How does a small helical protein hold on to a surface that is partly helix and partly loop, with greasy side chains lying beside polar ones? Nonpolar groups gain from being covered, while polar groups need partners to replace the water they lose. That is the problem posed by our target, a bacterial DUF721 domain-containing protein. All structures and binding outcomes here come from computation, and none from experiment.

The target reads: MKRKKFSIKPSQIPDIKTVLNETLKGSSLRLLLNKGVIINLFNEIINSLNPIFNSTVKVEDLNLKTKIIVVNVKNSTVKNEIFMYRSYIMNMINEKAGKKVINKIIFK

Our first lead is a two-helix minibinder of 63 residues: SELEYYINKILKIVSQEFDKYLKKVKRLGVSPKEIEKRKKEIPIALKELRKFLEKQFKVDSNQ

## Design 1: position 58

We swap the binder's Lys58 to Trp, and the predicted grip is looser than before. The lysine lies against the target's Asn40 and forms a salt bridge with its Glu44. Tryptophan loses the bridge and only grazes Asn40, so its bulky ring seems to offer little in this polar spot. We keep the starting design.

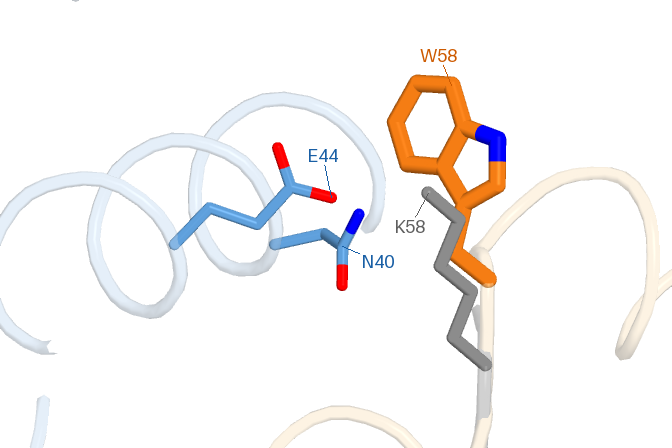
Lys58 to Trp near Asn40 and Glu44, with the old side chain gray, the new one orange and target residues blue. In every panel, a dashed line is a polar contact in that particular model; the description keeps to bonds found in a majority of the models.

## Design 2: position 25

With Val25 to Ile, the binder is expected to bind as before. Both branched side chains rest on the target's Ile13, and the extra carbon finds no new partner. Valine stays.

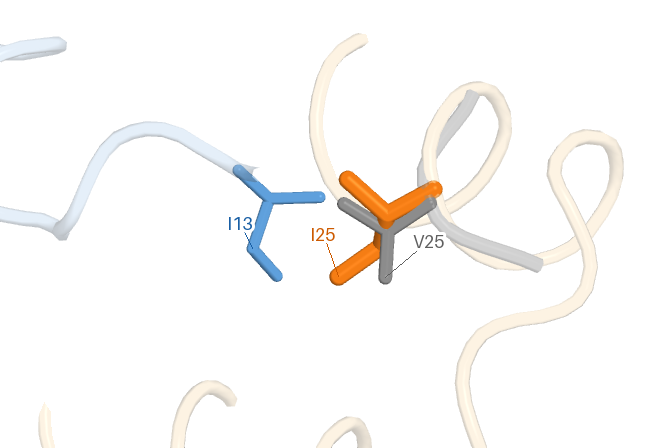
Val25 to Ile, with the target's Ile13.

## Design 3: position 2

For Glu2 to Asp, the modelled interface binds no differently. At the start of the first helix, glutamate touches the target's Ile39 and hydrogen-bonds to Asn43. Aspartate instead meets the target's Lys58 and Val59, bonding to the latter's backbone. It looks like an even trade, and we leave it behind.

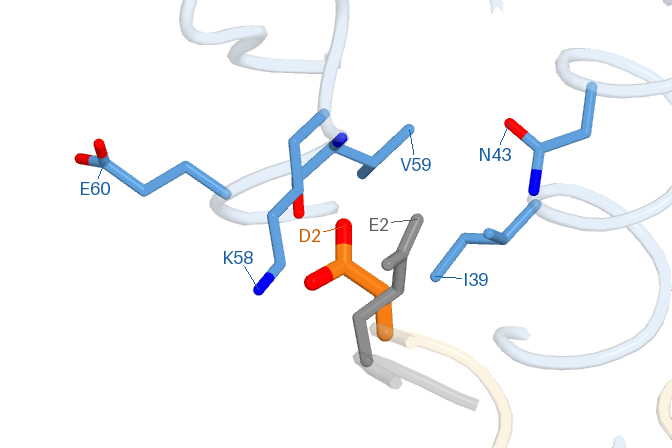
Glu2 to Asp, with the target's Ile39, Asn43, Lys58 and Val59.

## Design 4: position 2

Through Glu2 to Leu, the predicted interaction is reinforced. Leucine gives up the hydrogen bond to the target's Asn43 but reaches both Ile39 and Val59. Covering these greasy side chains with hydrocarbon probably pays better than either acid's hydrogen bond. This becomes the current lead.

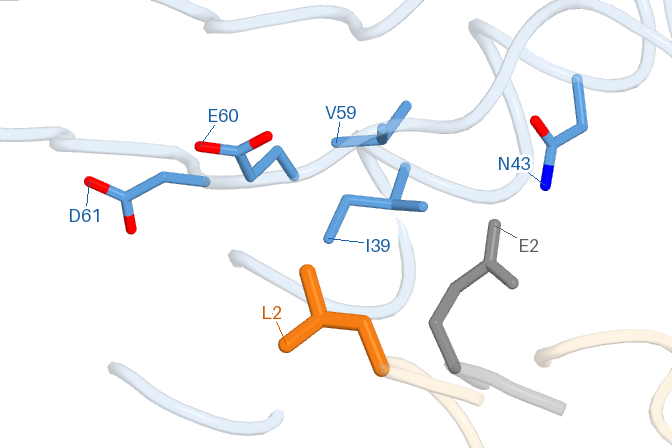
Glu2 to Leu, with the target's Ile39, Asn43 and Val59.

## Design 5: positions 17 and 58

Consider Glu17 to Asp with Lys58 to Glu. Predicted affinity is neither raised nor lowered. Asp17 keeps the contact with the target's Thr23 and adds a hydrogen bond, while Glu58 puts a like charge beside the target's Glu44. The binder's Lys9 and Phe18 also lose contacts. Either the effects cancel or the salt bridge matters little. Neither swap is kept.

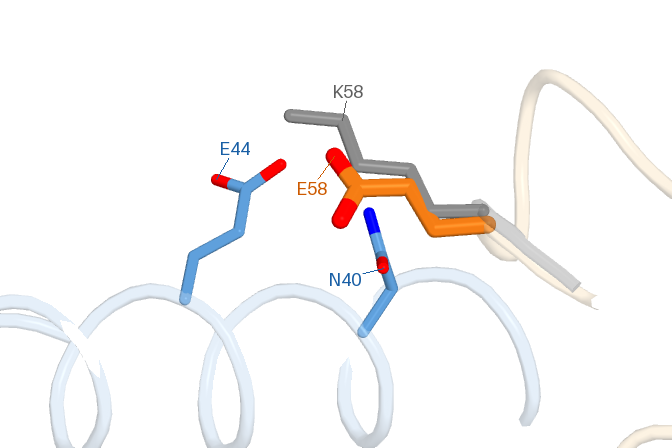
Lys58 to Glu, with the target's Asn40 and Glu44.

## Design 6: position 42

Swapping Ile42 to Met leaves the computed grip no tighter or looser. From the second helix, either residue leans on the target's Ile16, apparently supplying similar nonpolar cover. Isoleucine remains.

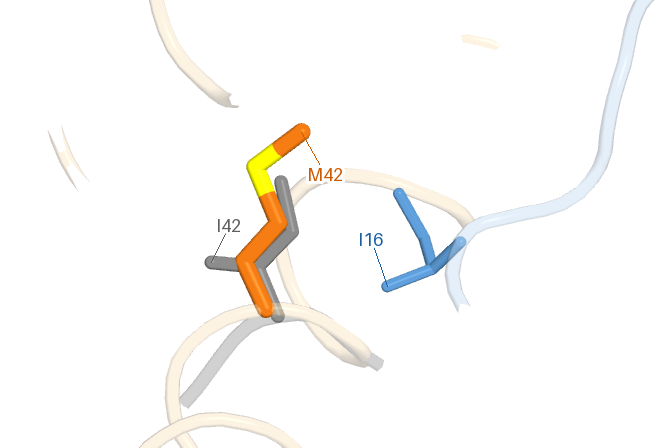
Ile42 to Met, with the target's Ile16.

## Design 7: positions 13, 53 and 56

With Ile13 to Phe, Leu53 to Trp and Gln56 to His, the binder is predicted to bind less readily. Phe13 adds the target's Thr23 to its Leu29 contact, Trp53 presses more fully on Leu33, and His56, like glutamine, just brushes Asn40. Elsewhere, the binder's Leu2 gains a contact while Lys9 and Lys58 lose some. The rings may crowd the fit, but the contacts single out no culprit. The current lead stands.

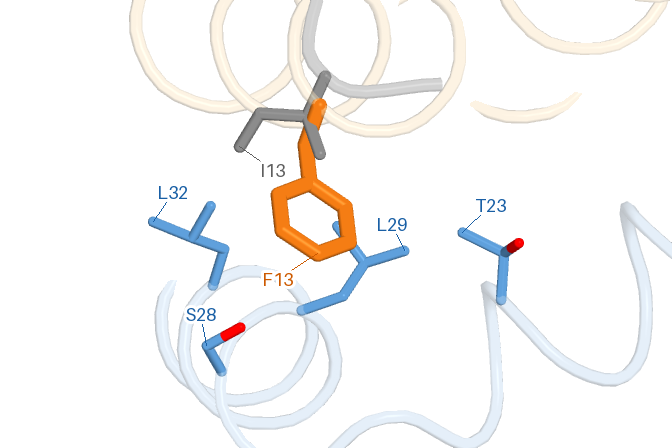
Ile13 to Phe, with the target's Thr23, Leu29 and Leu32.

## Design 8: positions 9, 41 and 58

For Lys9 to Gln, Glu41 to Gln and Lys58 to Gly, the modelled interface binds better. Yet Gln9 draws back from the target's Leu32, Gln41 still touches Ile16, and Gly58 abandons the salt bridge to Glu44. The contacts do not explain the gain, though they suggest that the bridge is dispensable. All three swaps enter the current lead.

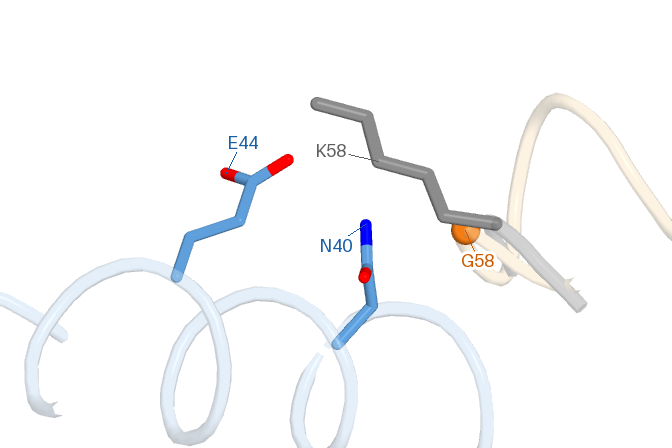
Lys58 to Gly, with the target's Asn40 and Glu44.

## Design 9: positions 23 and 30

With Lys23 to Ala and Val30 to Leu, the computed interaction is strengthened. Position 23 has no lasting target contact in either form. In the loop between the helices, Leu30 keeps valine's hold on the target's Ile8 and Ile13 and adds Pro10, while the binder's Leu28 settles against Ile8. Fuller nonpolar packing is a plausible cause, although the swaps are not separated. We carry both forward.

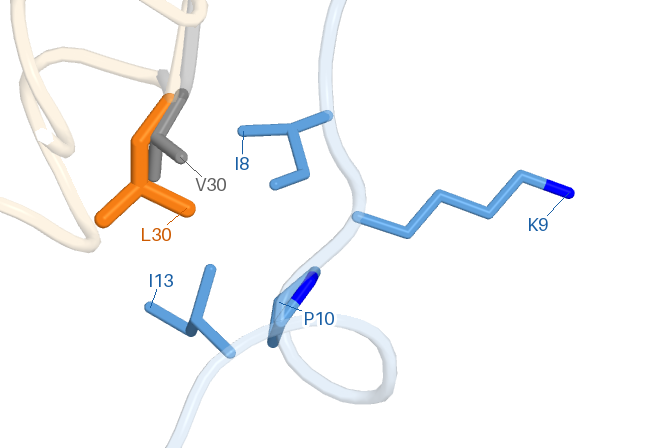
Val30 to Leu, with the target's Ile8, Pro10 and Ile13.

## Design 10: positions 28 and 34

Take Leu28 to Tyr with Glu34 to Ile. Predicted affinity falls. Leu28 lies on the target's Ile8 and shares a backbone hydrogen bond with it, and Glu34 rests on Pro10. Neither replacement stays in touch with the target, and the binder's Val25, Leu30 and Arg38 also lose contacts with Ile8 or Ile13. The target's loop seems to slip away, and we drop both swaps.

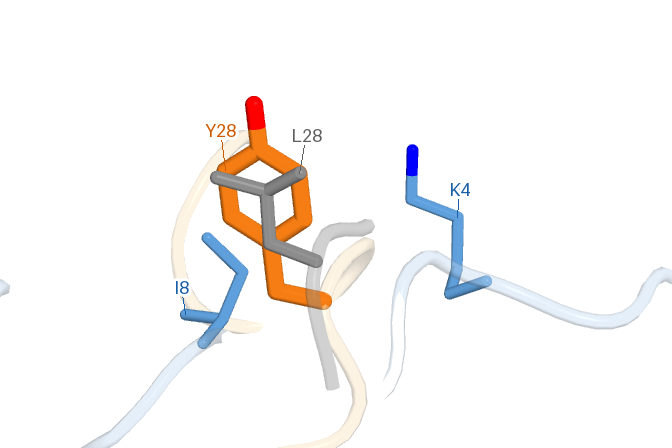
Leu28 to Tyr, with the target's Lys4 and Ile8.

## Design 11: position 41

Returning Gln41 to Glu leaves the predicted grip much as it is. Amide and acid both lie against the target's Ile16. Charge seems unimportant here, which hints that the gain in design 8 comes from its other swaps. We retain glutamine.

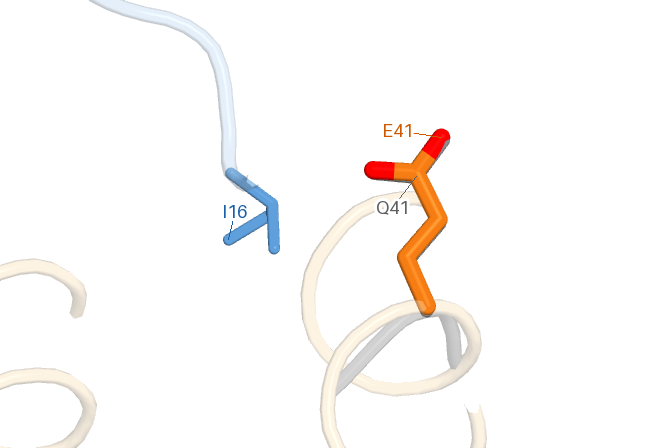
Gln41 to Glu, with the target's Ile16.

## Design 12: position 56

With Gln56 to Met, the binder is expected to bind just as readily. In the current lead, this position makes a hydrogen bond involving backbone with the target's Asn40. Methionine exchanges that for nonpolar contact with Val37, apparently of similar worth. Glutamine stays.

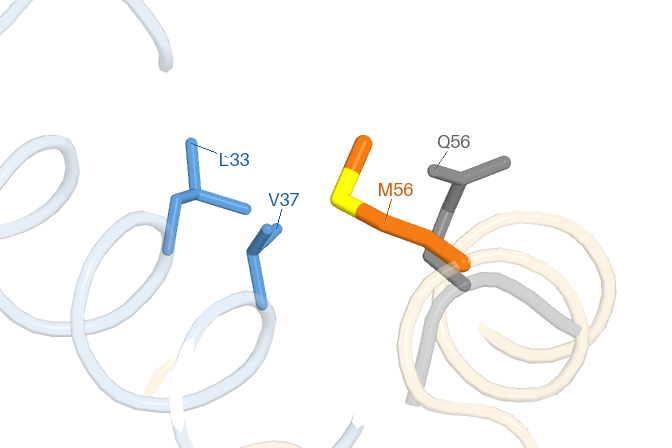
Gln56 to Met, with the target's Leu33 and Val37.

## Design 13: positions 25 and 30

For Val25 to Glu and Leu30 to Gly, the modelled interface binds far worse. Glu25 still touches the target's Ile13, but brings a charge to a greasy neighbour. Gly30 has no side chain to cover Ile8, Pro10 and Ile13. The binder's Glu34 also leaves Pro10, while Tyr21 picks up Ile13. Either swap could hurt this nonpolar cluster, and neither is kept.

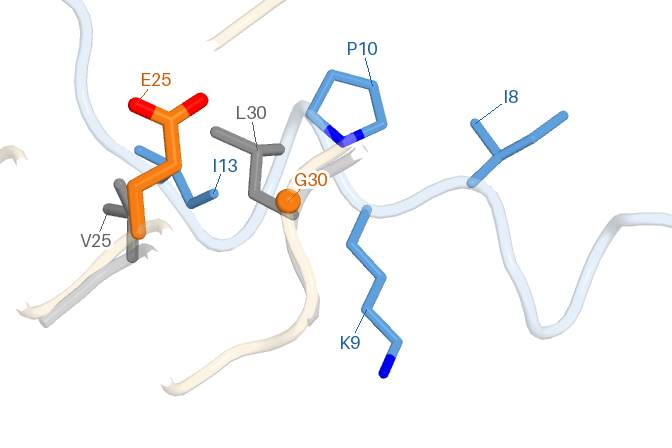
Leu30 to Gly and Val25 to Glu, with the target's Ile8, Pro10 and Ile13.

## Design 14: positions 3 and 49

Under Leu3 to Glu and Leu49 to Phe, the predicted interaction is undisturbed. Glu3 keeps the target's Ile39, leaves Gly36 and hydrogen-bonds to Asn43. Phe49 extends from the target's Leu24 to Leu20, but the binder's Phe18 loses Leu20, so one ring may simply displace another. The current lead is unchanged.

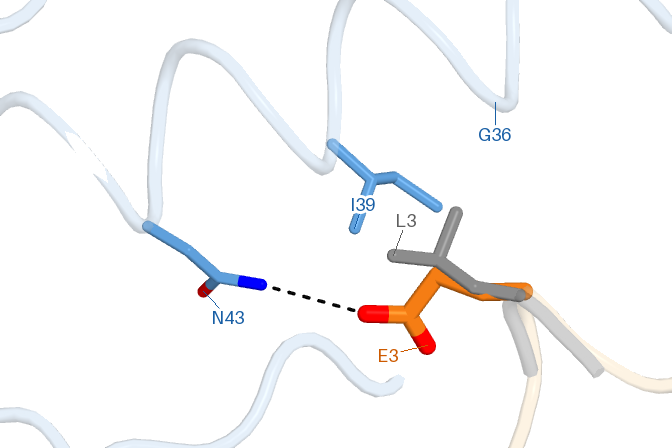
Leu3 to Glu, with the target's Gly36, Ile39 and Asn43.

## Design 15: positions 10, 21 and 29

Consider Ile10 to Trp, Tyr21 to Val and Gly29 to Leu. Computed affinity drops sharply. Trp10 keeps the target's Leu29, Leu32 and Leu33, adding Leu24 and a hydrogen bond to Leu29's backbone. Val21 retains Val19 but loses Ile16 and Pro14, including tyrosine's bond to the Pro14 backbone. In the binder's loop, glycine skims the target's Ser7 and Ile8, whereas leucine makes no lasting contact. Other contacts shift too, so the missing tyrosine is only one suspect. We discard all three.

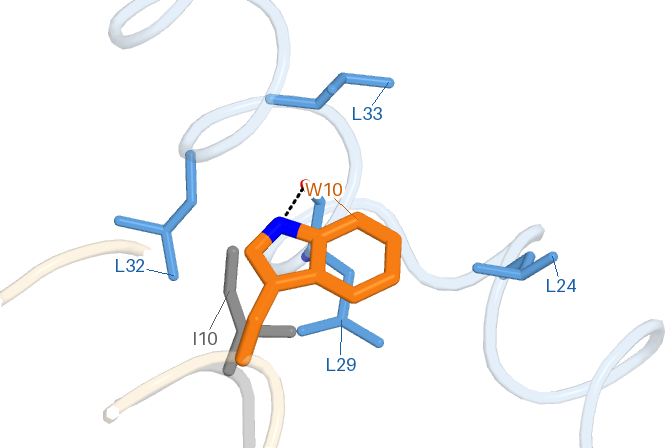
Ile10 to Trp, with the target's Leu24, Leu29, Leu32 and Leu33.

## Design 16: position 3

With Leu3 to Ile, the predicted grip is neither tighter nor looser. Isoleucine holds the target's Ile39 but lets go of Gly36. Elsewhere, the binder's Leu2 and Phe57 gain contacts and Gln56 loses its hydrogen bond, apparently to no net effect. Leucine stays.

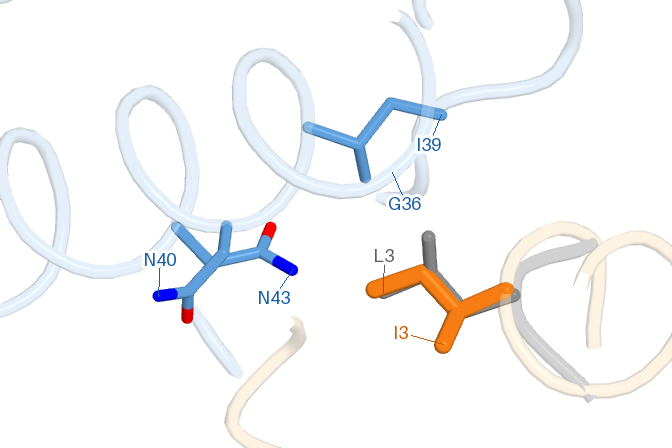
Leu3 to Ile, with the target's Gly36, Ile39, Asn40 and Asn43.

## What this target wants

The best overall is design 9, carrying Glu2 to Leu, Lys9 to Gln, Lys23 to Ala, Val30 to Leu, Glu41 to Gln and Lys58 to Gly. It is predicted to bind far better than the start, with a confidently modelled interface.

Its sequence is: SLLEYYINQILKIVSQEFDKYLAKVKRLGLSPKEIEKRKKQIPIALKELRKFLEKQFGVDSNQ

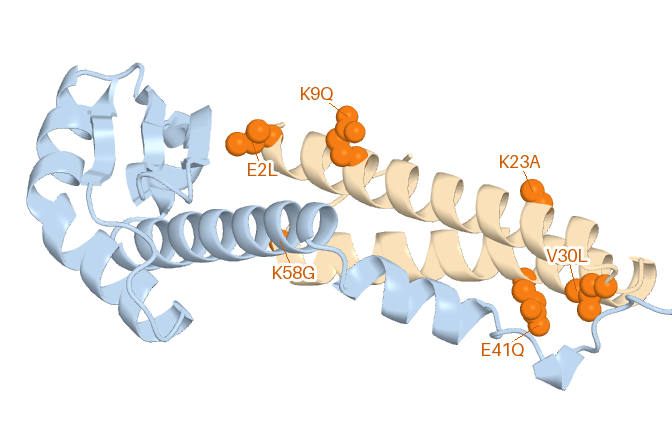
The final complex, with the target pale blue, the binder pale orange and side chains that differ from the start as orange spheres.

The predictions favor a long nonpolar seam. At one end, the binder's Leu2 spans the target's Ile39 and Val59, doing better than either acid. In the middle, the binder's Tyr6, Ile10, Ile13, Val14, Phe18, Leu49 and Phe57 cover the leucine-rich target helices, although none is tested alone. Tyr21 offers both a ring for packing and a hydroxyl for the target's Pro14 backbone. At the other end, aliphatic side chains at binder positions 25, 28 and 30 gather around the target's Ile8, Pro10 and Ile13.

Binder positions 3, 41, 42 and 56 tolerate some variation, and position 58 can do without its salt bridge. The models argue against tryptophan at 58, against combinations that add large rings even when those make new contacts, and especially against sets of swaps that strip Tyr21 or Leu30 away from the target's loop.